The surface this nanobody covers on 50S ribosomal protein L23, from an unclassified Candidatus Omnitrophota bacterium, takes in a helix, a neighbouring strand and the C-terminal tail.

Target sequence: MLEPDRKYLFHVARNANKIEIKKAIEEIYNVKVEAINTSIVNGKLKRVRQELGRTAPWKKAVVTLKEGQKIEVT

Starting nanobody: EVQLVESGGGLVQPGGSLRLSCTTSTSILDNYVMGWYRQAPGKQRELVASIYLLDIANYADSMKGRFTISRDNARNTVFLEMNNLTTEDTAVYYCNARRVGRGVPRENYWGQGTQVTVSS

Here is the predicted structure of the unmutated complex.
């Protein structure tokens, strides 16, 4: 797991705002969040033989933790 | 006590897909981090994906792009959609519910597991 600069990537609901995301992350992991940056990611094309499909769009949240904080993903 | 029941496992050929389901005995999806873990013979149980309120989801690096975790609060169900499976994905898959919240006792529940076998 790569954790450069105390940043962690999460998928979140498209309608989630940064304040809600911060509260939830701090609650899940007992950490202090310094910053959150969000963006919308289009779904990926899925290749299964002759059929093409697209996964649903999702919101990417890059969560920056305060110094000395770490999330154990696994 | 919360009970978790997994389903959807089975035998699948490489490159195939499976969808696992985990149904909870009570409405807990907003109070718990729900997770899928797997354990292959002779290996440690490892996180596959987890999901919490606001559909906040996290994936182990090795599963990124092939697996999708989702939930349906109305049905008290969490799903794991697995695509492009390989023999390395053969394992028993377990559903997990972990209580979150400041000042509450830790609660951690596991299902009995469902076998996924990827073989020619």
């Amino acid at each position: 797991m790569l954790e450069p600069d105390r940043k962690y990537l999460f998928h979140v609901a498209r309608n989630a705002n940064k304040i809600e995301i911060k509260k939830a992350i701090e609650e899940i992991y007992n950490v202090k969040v310094e910053a959150i940056n969000t963006s919308i990611v289009n779904g990926k094309l899925k290749r299964v033989r002759q059929e093409l499909g697209r996964t649903a769009p999702w919101k990417k949240a890059v969560v920056t933790l305060k110094e000395g904080q770490k999330i154990e993903v696994t | 006590e919360v009970q978790l029941v997994e389903s959807g496992g089975g035998l699948v050929q490489p490159g195939g897909s499976l969808r696992l389901s985990c149904t909870t005995s009570t409405s807990i999806l907003d109070n718990y981090v729900m997770g899928w873990y797997r354990q292959a013979p002779g290996k440690q149980r490892e996180l596959v994906a987890s999901i919490y309120l606001l559909d906040i989801a996290n994936y182990a690096d090795s599963m990124k792009g092939r697996f999708t975790i989702s939930r349906d609060n109305a049905r008290n169900t969490v799903f794991l959609e697995m695509n492009n499976l390989t023999t390395e994905d053969t394992a028993v898959y377990y559903c997990n519910a972990r209580r979150v919240g400041r000042g509450v006792p830790r609660e951690n529940y596991w299902g009995q597991g469902t076998q996924v076998t990827v073989s020619s």

Every structure and effect described here comes from a computer prediction, with nothing measured. Numbering is sequential along each chain, with no antibody scheme applied. Substitutions are always in the binder, and each mutant is built from and compared with the current lead. That is initially the starting nanobody, which the model cannot place with confidence.

## Mutant 1: Y59R

Y59R in CDR2 is predicted to be damaging. Neither the tyrosine nor the arginine version docks reliably, so there are no contacts to explain why.

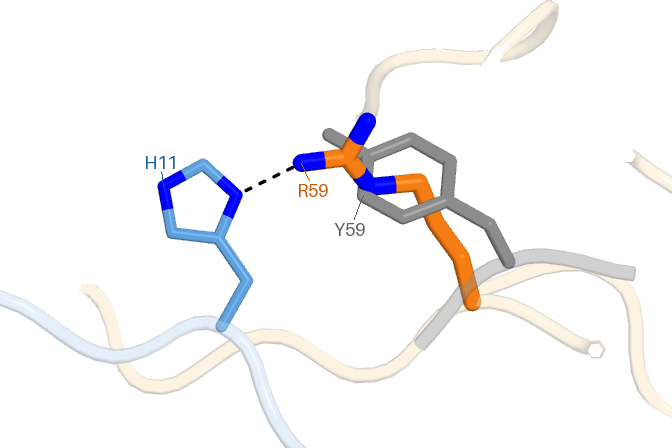
Y59R beside target His11, with the old side chain gray, the new one orange and target residues blue. In every panel, a dashed line is a polar contact in that particular model; some don't hold up in repeat predictions, and the text doesn't count them.

## Mutant 2: Y52L

With Y52L, also in CDR2, computed binding goes up. A defined pose emerges, with binder Leu52 resting against Ile28 and Tyr29 of the target helix. A compact aliphatic side chain probably fits this hydrophobic patch better than a long phenol. This becomes the current lead.

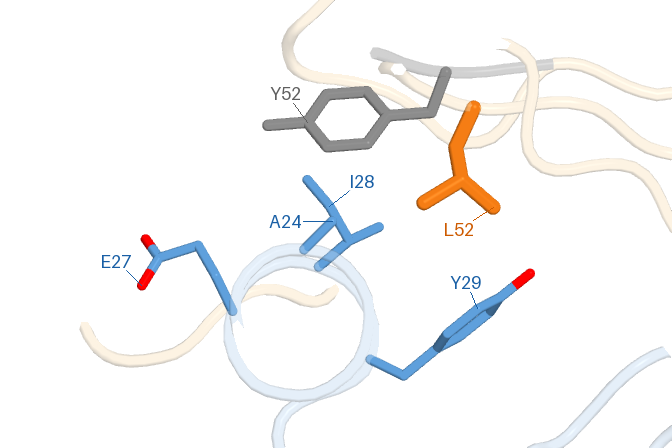
Y52L with target Ala24, Glu27, Ile28 and Tyr29.

## Mutant 3: I56L

I56L is predicted to be deleterious. Binder Ile56 sits among target Phe10, Val12 and Ile21, where strand meets helix, whereas the leucine version has no dependable pose. The two residues are isomers, so shape seems to matter here.

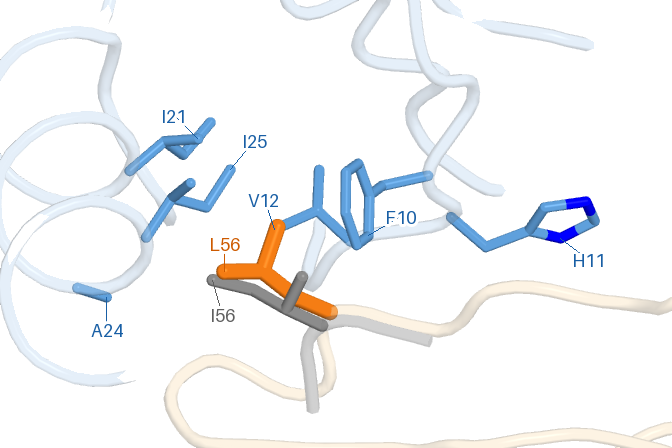
I56L with target Phe10, His11, Val12, Ile21, Ala24 and Ile25.

## Mutant 4: D30L + G101S

D30L + G101S is much less likely to bind, by the model. Binder Asp30 in CDR1 only grazes target Ile28, and Gly101 in CDR3 brushes target Glu27, Ile28 and Asn30. The mutant's placement becomes uncertain, which such light contacts do not explain, and either substitution could be responsible.

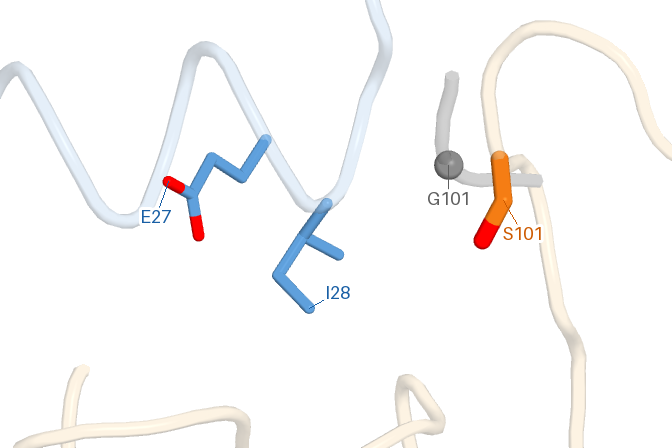
G101S with target Glu27 and Ile28.

## Mutant 5: N58Y

N58Y in CDR2 is predicted to be strongly advantageous. Binder Asn58 hydrogen-bonds to the backbone of target Leu9 and touches Phe10. Tyrosine gives up that bond but contacts both Phe10 and Val73, plausibly burying more hydrophobic surface by bridging the target's strand and tail. The current lead now carries Y52L + N58Y.

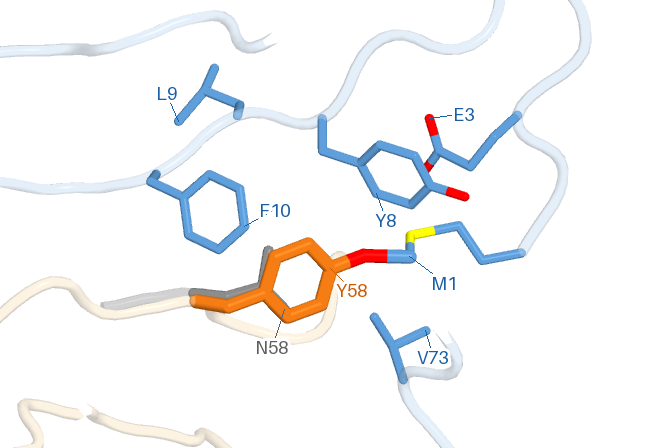
N58Y with target Met1, Glu3, Tyr8, Leu9, Phe10 and Val73.

## Mutant 6: L52Y + G101A

Computed binding goes down with L52Y + G101A. Binder Tyr52 keeps target Ala24 and Ile28 and adds a hydrogen bond to Glu27, but loses Tyr29, while Ala101 makes no lasting contact. Elsewhere, binder Leu54 gains target Ala13 and Ala16, as binder Leu53 loses target Ala24 and binder Tyr37 loses target Thr74. This suggests a shifted fit, though the two substitutions cannot be separated.

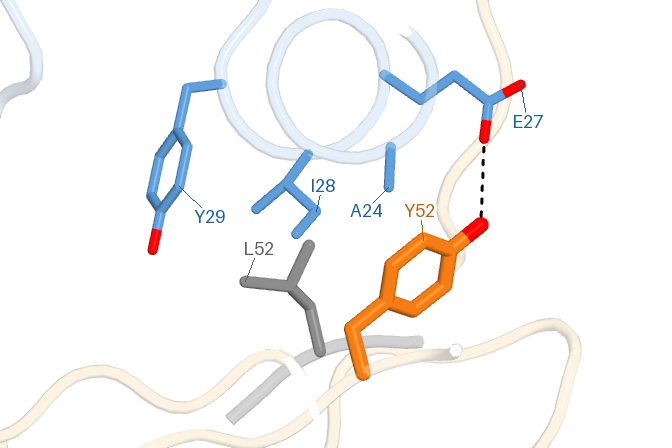
L52Y with target Ala24, Glu27, Ile28 and Tyr29.

## Mutant 7: V100M + G101A

V100M + G101A in CDR3 is predicted to be beneficial. Binder Met100 lies against target Tyr29, as valine does, and Ala101 drops the glycine's faint contacts. Methionine may mould better to the ring, or alanine may stiffen the loop, but the contacts do not settle it. Both join the current lead.

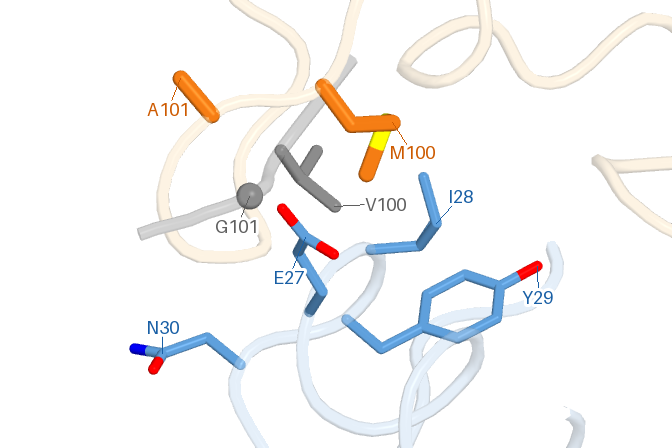
V100M + G101A with target Glu27, Ile28, Tyr29 and Asn30.

## Mutant 8: Y59F

Y59F sends computed binding sharply down. Binder Tyr59 leans on target His11, and with phenylalanine the model no longer finds a convincing arrangement. Only the hydroxyl is removed, so it appears to matter, although no hydrogen bond to the target accounts for that.

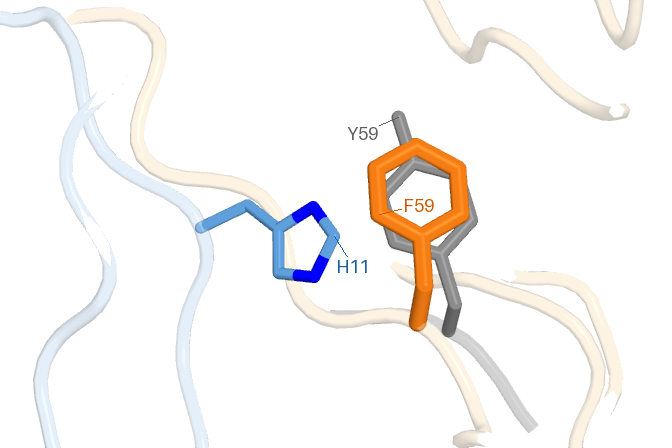
Y59F beside target His11.

## Mutant 9: I56L

On the current lead, I56L is predicted to be highly damaging. Leucine keeps target Phe10 and Val12 but trades Ile21 for Ile25, and binder Leu54 gains a backbone hydrogen bond to target Ala13. Isoleucine's beta branch likely suits both the pocket and an extended backbone better.

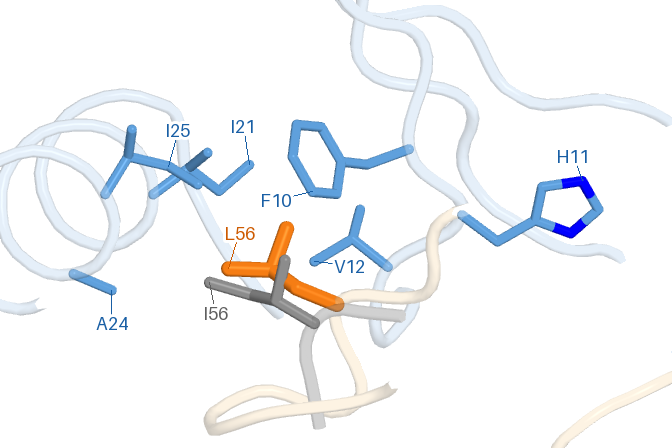
I56L with target Phe10, His11, Val12, Ile21, Ala24 and Ile25.

## Mutant 10: Y58L

The model rates Y58L far less likely to bind. The tyrosine's bridge between target Phe10 and Val73 gives way to an unresolved pose. Hydrophobicity alone seems insufficient, perhaps because leucine lacks the ring's reach and flat face.

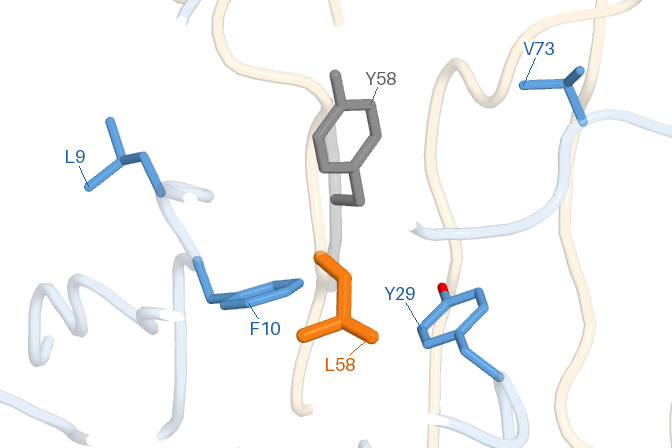
Y58L with target Leu9, Phe10, Tyr29 and Val73.

## Mutant 11: L52Y + Y59F

L52Y + Y59F is predicted to be strongly deleterious. Binder Phe59 still meets target His11, but Tyr52 again misses target Tyr29. Binder Leu53 comes off target Ala24 and Ile28, while binder Leu54 and Asp55 pick up target Ala13. Y59F does comparably badly alone, so the share due to L52Y is unclear.

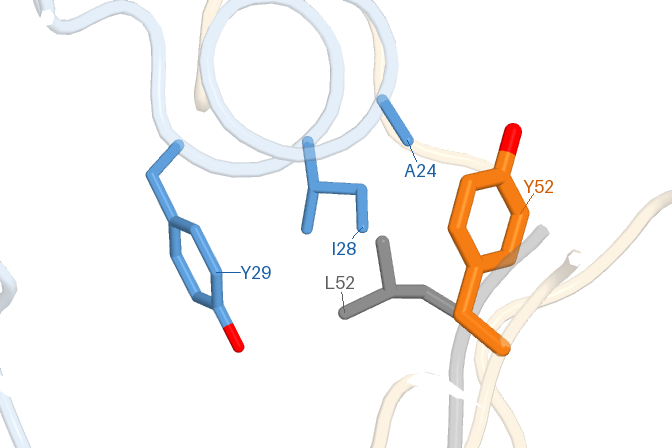
L52Y with target Ala24, Ile28 and Tyr29.

## Mutant 12: N31I

N31I in CDR1 is predicted to be neutral. Both side chains merely skim target Ile28, so the added hydrophobicity probably has little to bury against. The current lead keeps Asn31.

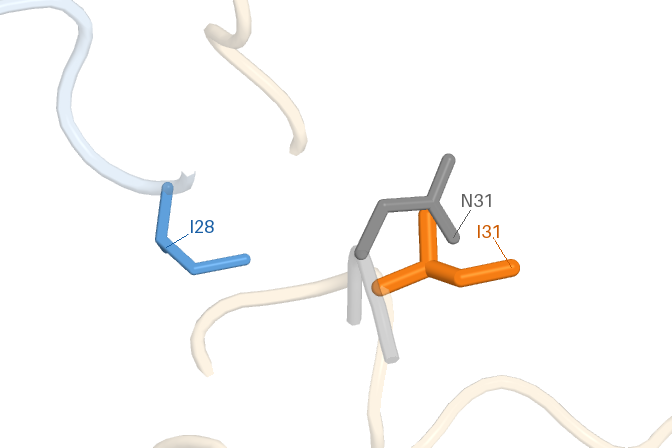
N31I beside target Ile28.

## Mutant 13: Y59W + R102Y

For Y59W + R102Y, computed binding falls steeply. In the current lead, binder Tyr59 contacts target His11 and binder Arg102 just reaches target Asn30, but the mutant cannot be positioned reliably. Tryptophan may be too bulky, though R102Y could also contribute.

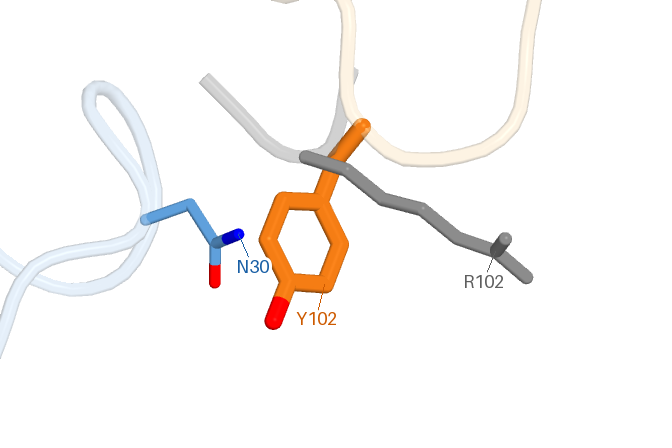
R102Y beside target Asn30, with the mutant laid onto the earlier design's pose.

## Mutant 14: V33N

V33N in CDR1 is predicted to be severely damaging. Binder Val33 has only glancing contact with target Ile28 and Tyr29, yet asparagine leaves no trustworthy pose. A polar amide may sit poorly beside this hydrophobic patch, or valine may support the binder's own loops.

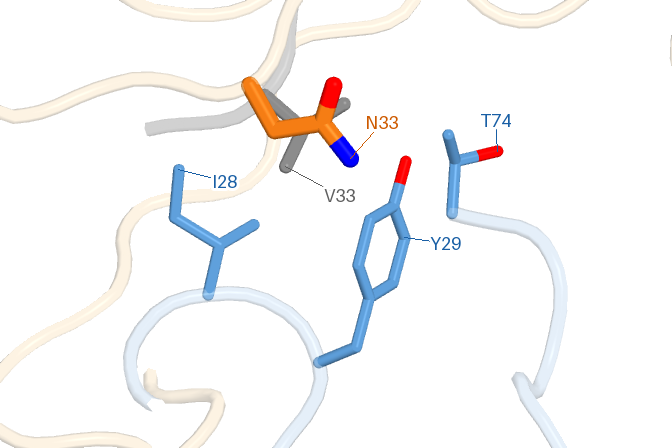
V33N with target Ile28, Tyr29 and Thr74.

## Mutant 15: L52Y + Y58N

L52Y + Y58N restores two starting residues and is much less likely to bind, by the model. Binder Tyr52 loses target Tyr29, and binder Asn58 keeps target Phe10 but not Val73. Binder Leu53 and Tyr37 also let go of the helix and tail, respectively. New contacts around target Ala13 apparently do not compensate.

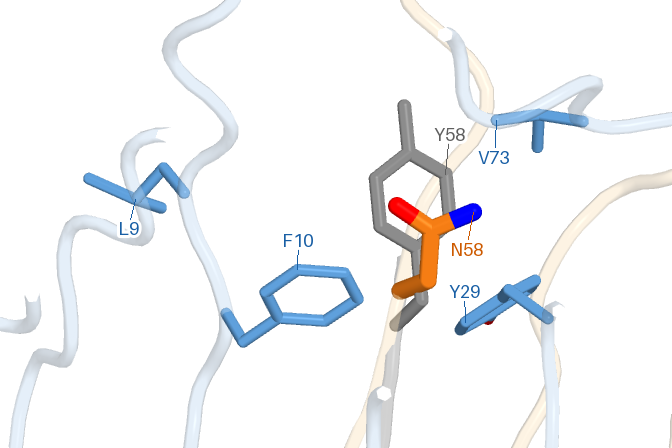
Y58N with target Leu9, Phe10, Tyr29 and Val73.

## Mutant 16: A57T

A57T in CDR2 lowers computed binding. Alanine and threonine both make a backbone-to-backbone hydrogen bond with target His11, so the contacts leave the drop unexplained. The larger, branched side chain may crowd this pairing.

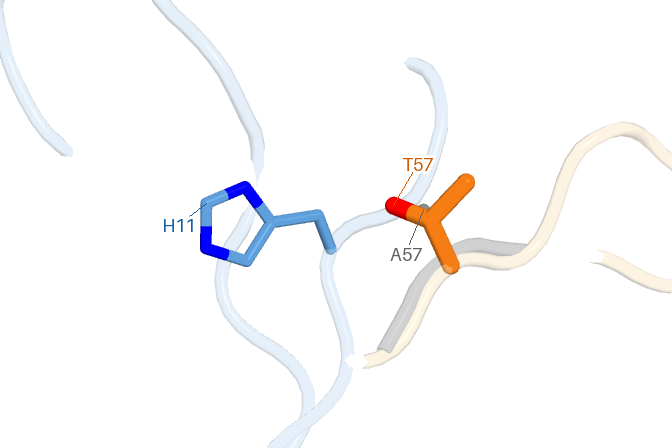
A57T beside target His11.

## Mutant 17: Y58F + Y59L

Y58F + Y59L is predicted to be very deleterious. The two tyrosines cover target Phe10, Val73 and His11, and without them the docking is uncertain. Since position 59 is sensitive by itself, this does not show whether binder Tyr58 needs its hydroxyl.

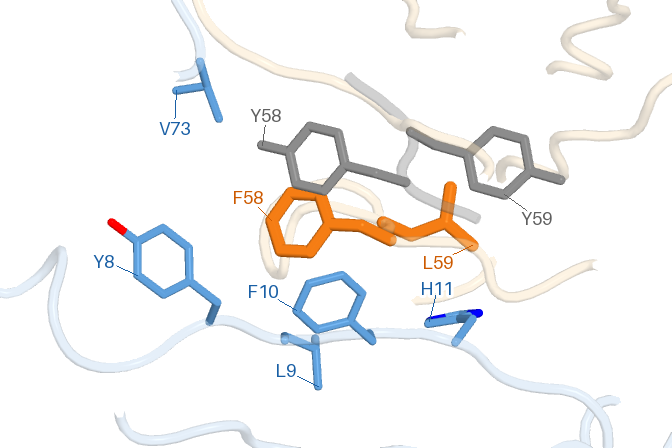
Y58F + Y59L with target Tyr8, Leu9, Phe10, His11 and Val73.

## Mutant 18: L52V

L52V is predicted to be tolerated, with essentially no change. Valine loses target Ala24 but holds Ile28 and Tyr29. Binder Ile56 gains target Ile25, and binder Arg102 and Gly103 form backbone hydrogen bonds with target Asn30 and Tyr29, respectively, possibly offsetting the smaller side chain. The current lead keeps Leu52.

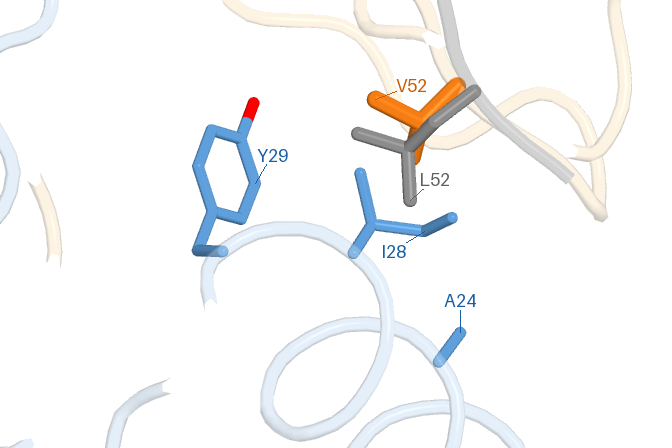
L52V with target Ala24, Ile28 and Tyr29.

## Mutant 19: G103L

With G103L in CDR3, computed binding goes down a long way. Neither residue contacts the target consistently, so direct contacts offer no explanation. The loop may need a backbone shape that glycine adopts more easily.

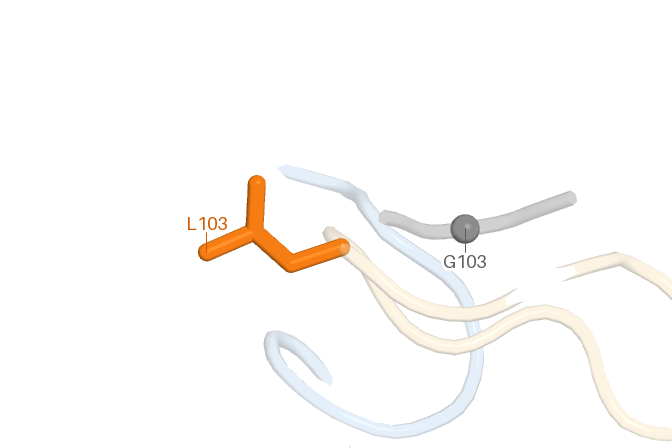
G103L, with the old binder laid onto the new pose and no target residue near enough to draw.

## The resulting design

The best design overall is mutant 7, carrying Y52L + N58Y + V100M + G101A. It is predicted to bind far better than the start, with a moderately confident interface.

Final nanobody: EVQLVESGGGLVQPGGSLRLSCTTSTSILDNYVMGWYRQAPGKQRELVASILLLDIAYYADSMKGRFTISRDNARNTVFLEMNNLTTEDTAVYYCNARRMARGVPRENYWGQGTQVTVSS

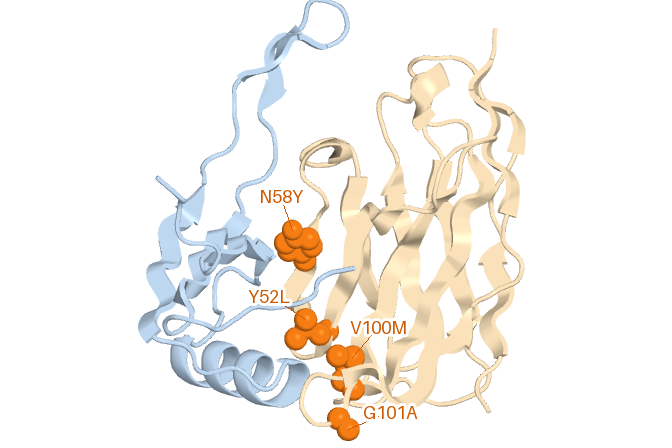
The final complex, with the target pale blue, the binder pale orange and side chains that differ from the start as orange spheres.

The predictions favor a mostly hydrophobic interface carried by CDR2. Along the target's strand, they prefer binder Ile56 against target Phe10, Val12 and Ile21, a small Ala57 pairing its backbone with target His11, and Tyr59 alongside that histidine. Binder Tyr58 spans target Phe10 and Val73, while framework Leu47 and Tyr37 cover target Val73 and Thr74.

On the helix, they favor leucine or valine at binder position 52, reaching target Ile28 and Tyr29. Binder Leu53 and Leu54 extend the coverage, and Met100, supported only together with Ala101, also contacts target Tyr29.

The model argues against tyrosine at binder position 52, leucine at 56, threonine at 57, asparagine or leucine at 58, and the tested replacements for Tyr59. It also favors keeping binder Val33 and Gly103, despite their scant contact. For this target, close shape matching appears to count for more than extra hydrogen bonds or hydrophobicity alone.